# Side-chain replacements in a minibinder for a DUF5018 protein

Our target is a DUF5018 domain-containing protein from Bacteroidia.

Here is its sequence: MKKNMIKLVKNSLLLMLVLVCSSCLEGNLDDLPAFEEANITDVKFDFRYKDPTDVWIDGEPIVKVVTLSVNDKVINAETGTITCTVSVPAADGPFTEAIRNTVALTNLVGKFNLSTAAVITPQDGAPTLGSPGDFSTTRRYLVKAANGTKKDWTIQITALNK

And here is our starting minibinder: SDAMLDFFEQMMENDERMMEEALRSDAASPVDDQHAADAILDKVRQNKDFVREMARRVRGGGEGRLSFQQAMRLIAFRFEHFIEELDAQQ

Modelled complex:
């Protein structure tokens, strides 16, 4: 499943890149925009869990998502630092009390919004964004703007409220 | 120019749909594969939203207006990074 999905997406991206290159070769002289900001502009955290009552055809539980509330959010672009707290929503439906009790800072999915056209890379073993990972300690990310500007960022979740 | 941005958005929407269907119908047993597939799907959605934003700015979305060539360069920058991320997972 993972390998087939990677091939699908990668082939699609490569095809689109070929078309982009063809378009660029036609126009010699357009100035590129200088997108110089390399900022994290928002942070969101999800929790992924197995729903044993909703299964794939082979009986494997479907992974489901609940979004945590992010509170007390301080994003300081001058220092490249973020602090926040997160709150776990009440149990509801397949998100049972038993599953809710397993939510921890060690198993959250981070999703960050960035400056337009910027990209982000984990540093020092920080979690890959979009996958479950450990945010129980301060985590480092490198943000790169399209013009090549780089900026180090740290994020710390100071409380998990249940 | 507008047609190409629409085509890119449609390609990303098709990728999203095919991945959602694959997640629903092709049951890889390990939970880790389900997490990895969900992460890739989230990245597809993020890049789809980026293409939509570039299209909006080309069509005159206020003070952030871009030329078609500028939008293409920004899209290439994002897509090259996404390919690098996918290669790192193999």

Every structure and every change in binding we discuss comes from a computational model, with nothing measured.

## Along the target's helix and loops

We begin with two replacements in the binder, methionine 4 to histidine and alanine 27 to arginine, which leave predicted binding about where it was. In helix 1, Met4 rests against the target's Leu19, whereas His4 hydrogen-bonds to its Ser23. In the following loop, Arg27 keeps alanine's contact with target Trp56 but loses Asp58. These exchanges may cancel, and the starting design remains the current lead.

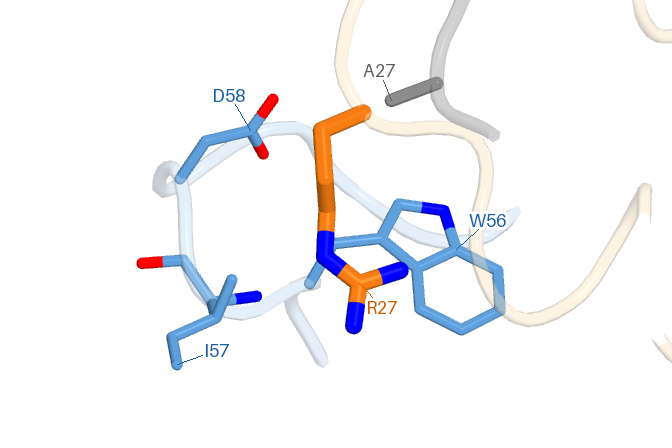
Alanine 27 to arginine beside target Trp56 and Asp58, with the old side chain gray, the new one orange and target residues blue. Only one of the repeated predictions is pictured each time, with dashes for its possible hydrogen bonds; the text counts only contacts that most of the models share.

For alanine 39 to glutamine, in helix 2, the computed outcome is a wash. Either side chain lies against Gly130 in a target loop, so the longer, polar one apparently finds nothing more to use. We keep alanine.

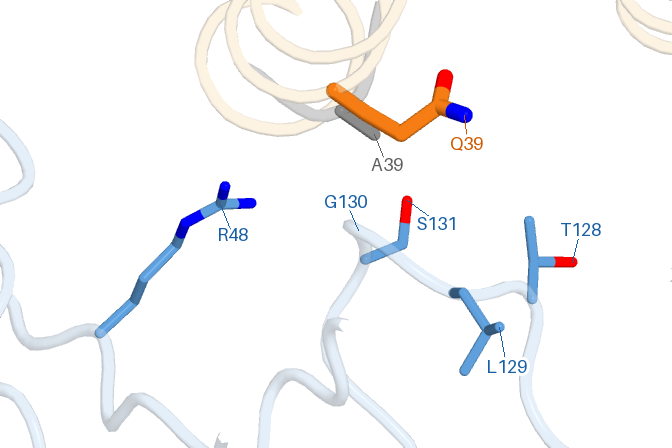
Alanine 39 to glutamine, near target Gly130 and Ser131.

## Helix 3 and the surface around target Ala117

Now take alanine 22 to tryptophan with arginine 78 to isoleucine: the modelled interface is likely far worse than the current lead's. Ala22, in helix 1, only grazes target Met1, while Arg78, in helix 3, leans on target Ala117. The variant cannot be placed reliably on the target, so we cannot tell whether the added bulk or the lost arginine matters more.

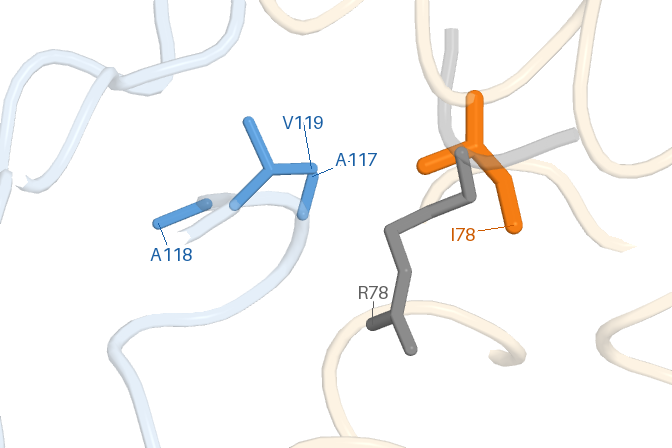
Arginine 78 to isoleucine, overlaid on the current lead's pose beside target Ala117 and Val119.

The binder with alanine 22 to methionine and phenylalanine 77 to tyrosine is expected to bind less avidly than the current lead. Met22 reaches target Met5. Tyr77 retains the ring's contacts with target Val119, Ala145 and Ala146 and hydrogen-bonds to the Ala145 backbone, but lets go of Ala117. A hydroxyl may be costly in this nonpolar patch, though either replacement could be responsible.

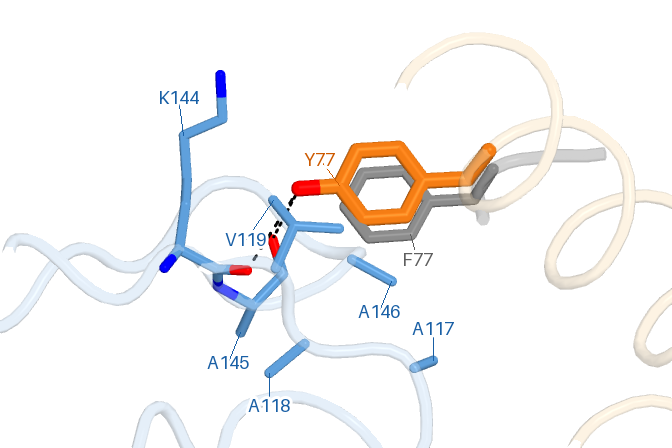
Phenylalanine 77 to tyrosine, among target Ala117, Val119, Ala145 and Ala146.

With leucine 74 to phenylalanine and arginine 78 to asparagine, predicted affinity falls sharply. Both original side chains touch target Ala117, and Leu74 also meets target Phe35. We again have no trustworthy arrangement to inspect. Losing Arg78 is common to both such cases, which suggests it matters, but it never changes alone.

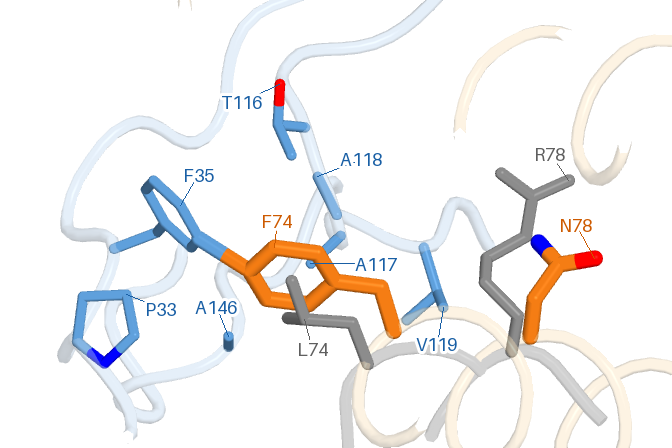
Leucine 74 to phenylalanine and arginine 78 to asparagine, near target Phe35 and Ala117.

## The tip of helix 3 and the loop after helix 1

Against the current lead, glutamine 89 to methionine is predicted to make a better binder. Both residues, near the tip of helix 3, hydrogen-bond to target Lys2 through their backbone, so that contact does not explain the gain. Methionine may simply suit its surroundings better by being less polar. This variant becomes the current lead.

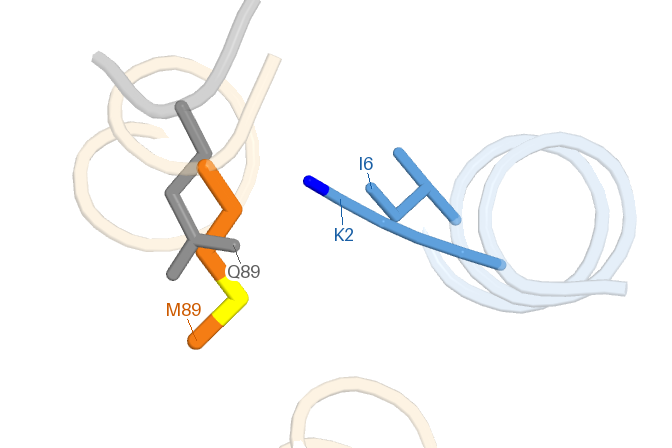
Glutamine 89 to methionine, beside target Lys2 and Ile6.

Adding aspartate 26 to glycine and glutamate 85 to phenylalanine shifts predicted binding strongly in our favor. In the loop, Asp26 lies against target Met1, while Gly26 just brushes target Trp56. On helix 3, Glu85 scarcely reaches target Ile120, but Phe85 settles onto target Thr128. The binder's Ser29 also gains a hydrogen bond to target Asp58. Glycine may let the loop rearrange while the ring adds packing; we cannot divide the credit, and we carry both forward.

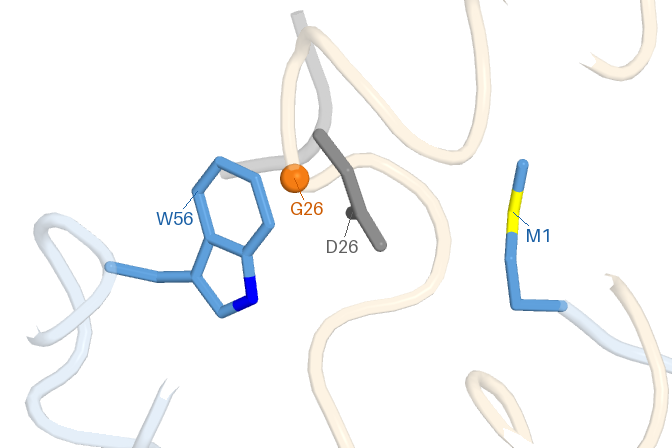
Aspartate 26 to glycine, with target Met1 and Trp56.

For arginine 24 to alanine with alanine 27 to leucine, the computed outcome is a large loss. Position 24 skims target Trp56 before and after, and position 27 trades a faint touch on target Met1 for one on Trp56. That explains little. The effect may be indirect, since the binder's His35 loses its hydrogen bond to target Arg48.

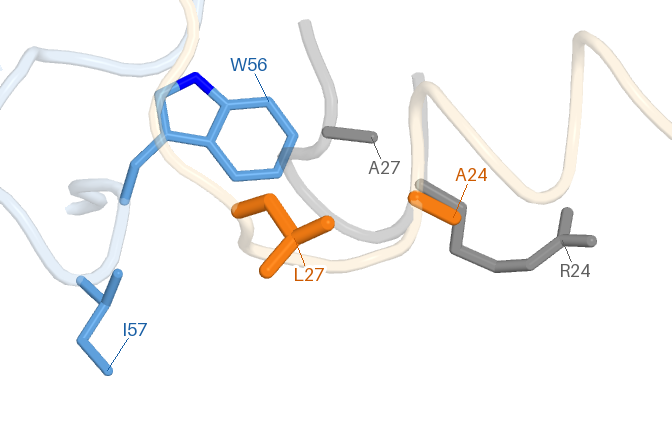
Arginine 24 to alanine and alanine 27 to leucine near target Trp56 and Ile57, with the old binder superimposed on the new pose.

## Helix 2 and target Arg48

Next come histidine 35 to aspartate and phenylalanine 50 to leucine, and the modelled interface is likely much poorer. His35 both hydrogen-bonds to and packs against target Arg48; Asp35 makes a salt bridge there instead. Leu50 still touches target Ala117, with a smaller side chain. The new charge pair apparently cannot make up for what one or both rings provide.

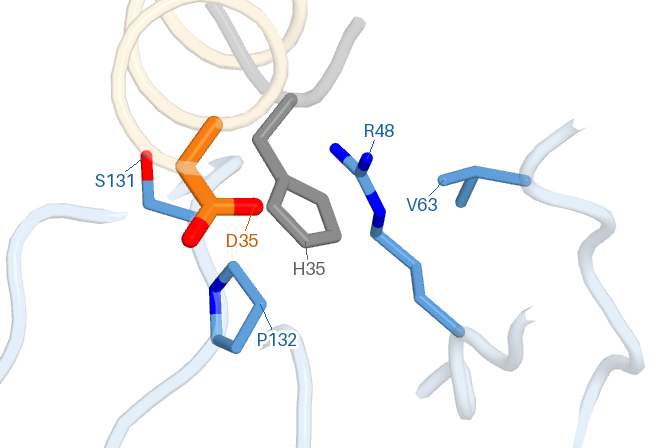
Histidine 35 to aspartate, beside target Arg48 and Pro132.

The binder with methionine 19 to leucine and aspartate 38 to lysine should, by prediction, bind more avidly than the current lead. Leu19, in helix 1, holds on to target Met5 but loses Val9. Lys38 gives up aspartate's salt bridge to target Arg48, yet still lies along that residue and now reaches target Val63. Perhaps lysine's long hydrocarbon stem repays the lost attraction, or perhaps leucine helps seat helix 1, where Asp15 and Met18 gain contacts. Both replacements join the current lead.

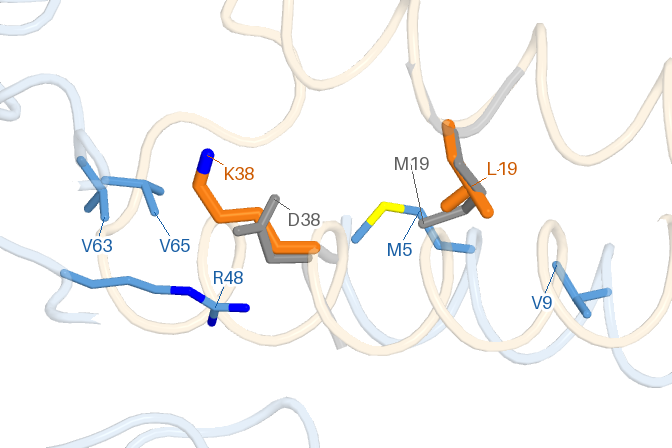
Methionine 19 to leucine and aspartate 38 to lysine, with target Met5, Val9, Arg48 and Val63.

## Helix 3 between the target's helix and strands

As a result of arginine 24 to glutamine and leucine 86 to glutamate, computed affinity drops steeply. Arg24 has only a glancing contact with target Trp56, but Leu86 nestles among Ile6, Val9 and Lys10 on the target's helix. Burying a carboxylate there is plausibly expensive, although we have no dependable structure for this pair to check.

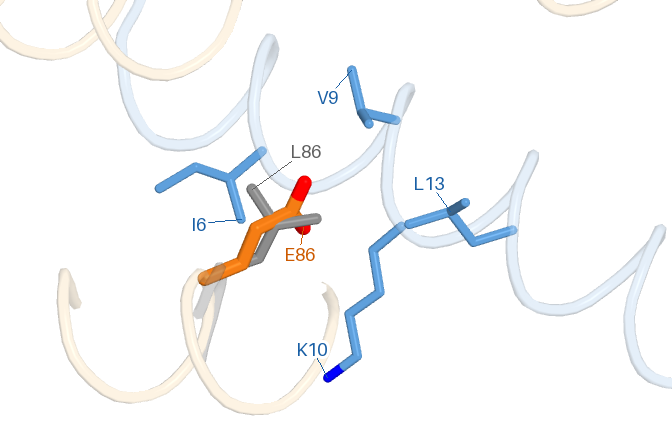
Leucine 86 to glutamate, overlaid on the current lead's pose beside target Ile6, Val9 and Lys10.

Phenylalanine 68 to histidine is predicted to leave the binder essentially unchanged. Either ring hardly reaches target Ser23, so this helix 3 position seems peripheral to binding. We stay with phenylalanine.

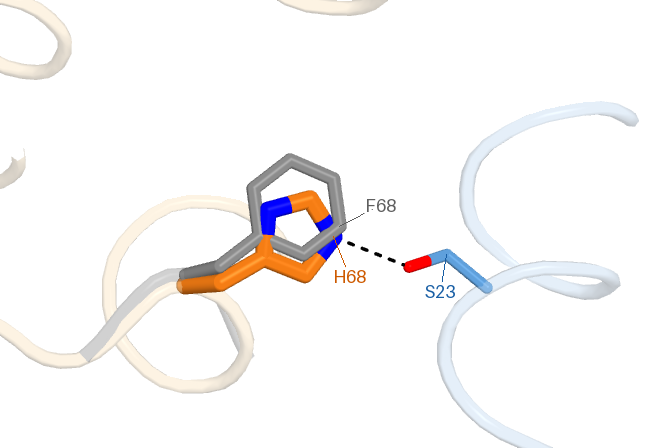
Phenylalanine 68 to histidine, near target Ser23.

Placing methionine 54 to arginine and glutamine 90 to methionine in the current lead shifts predicted binding very unfavorably. Met54, in helix 2, lies at the fringe of target Thr116, and the terminal Gln90 rests on target Ile6. The variant's position on the target is too uncertain to read new contacts, so the cause stays open.

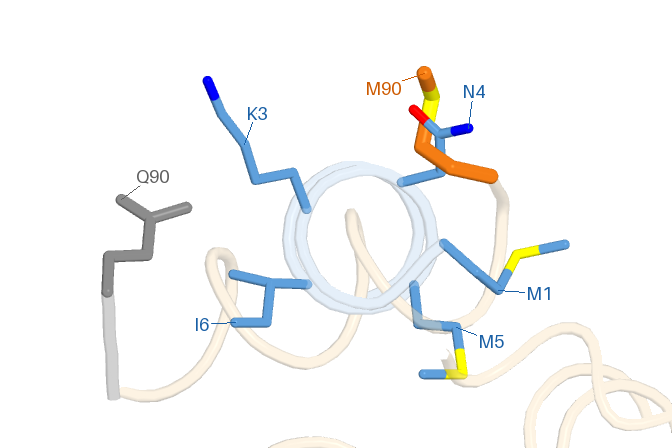
Glutamine 90 to methionine, overlaid on the current lead's pose near target Met5 and Ile6.

For leucine 23 to aspartate with histidine 81 to glutamine, the expected outcome is a heavy loss. Position 23 only brushes target Trp56 either way. Gln81 keeps histidine's contact with target Val119 but loses the hydrogen bond to the backbone of Ile120, in the same strand. That bond may matter, though aspartate, a poor helix former, could also unsettle helix 1.

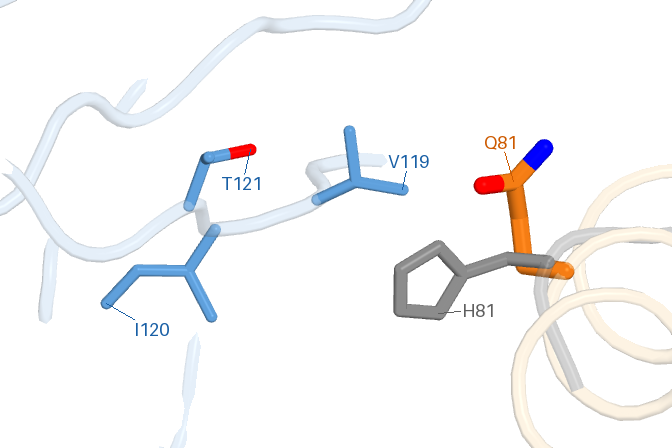
Histidine 81 to glutamine, against target Val119 and Ile120.

With arginine 24 to lysine and phenylalanine 77 to leucine, the modelled interface is likely far worse than the current lead's. Lysine preserves the charge at a marginal contact with target Trp56. Leucine removes a ring that spans target Val119, Lys144, Ala145 and Ala146. The ring is a natural suspect, but no convincing complex emerges, and every variant that replaces Arg24 also fares badly.

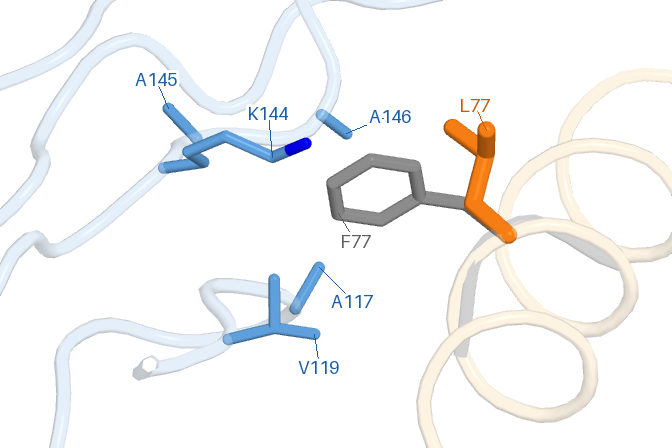
Phenylalanine 77 to leucine, overlaid on the current lead's pose among target Val119, Lys144, Ala145 and Ala146.

## What this target wants

Our best design carries Leu19, Gly26, Lys38, Phe85 and Met89, and is predicted to bind far better than the start.

Here is its sequence: SDAMLDFFEQMMENDERMLEEALRSGAASPVDDQHAAKAILDKVRQNKDFVREMARRVRGGGEGRLSFQQAMRLIAFRFEHFIEFLDAMQ

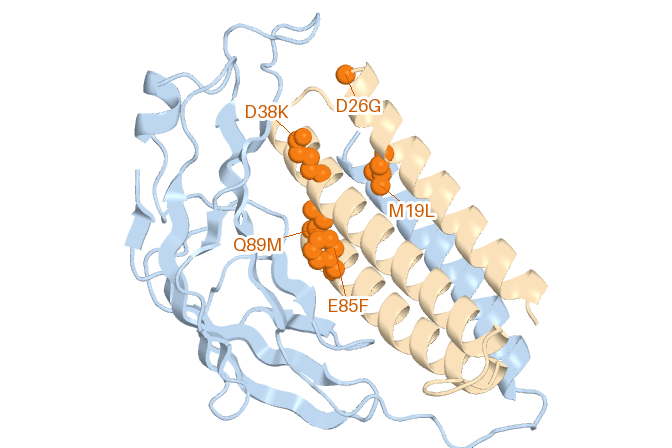
The whole complex, with the target pale blue, the binder pale orange and side chains that differ from the start as orange spheres.

The predictions favor a hydrophobic face along the target's helix, from Met5 to Val20. The binder supplies it with residues including Phe8, Met11, Leu19, Phe79, Phe82, Ile83 and Leu86, most of which we never vary. Beside them sits Met89, which touches target Ile6 in the best design and is our only gain traced to a single replacement.

Elsewhere on helix 3, the predictions favor Leu74 by target Phe35, Phe77 by target Val119 and Ala145, Arg78 over target Ala117, and His81 bonding to the target's Ile120 backbone. Helix 2 meets target Arg48 and Val63 with a hydrogen-bonding ring, His35, and a long side chain, Lys38. Our support for Lys38 comes jointly with Leu19, just as that for flexible Gly26 comes with aromatic Phe85.

As for what to avoid, the predictions disfavor variants that put acids at binder positions 23, 35 or 86, or that give up Arg24, Phe77, Arg78 or His81. Each warning rests on paired replacements, so hold it loosely, and remember that a new hydrogen bond or salt bridge does not by itself promise better predicted binding.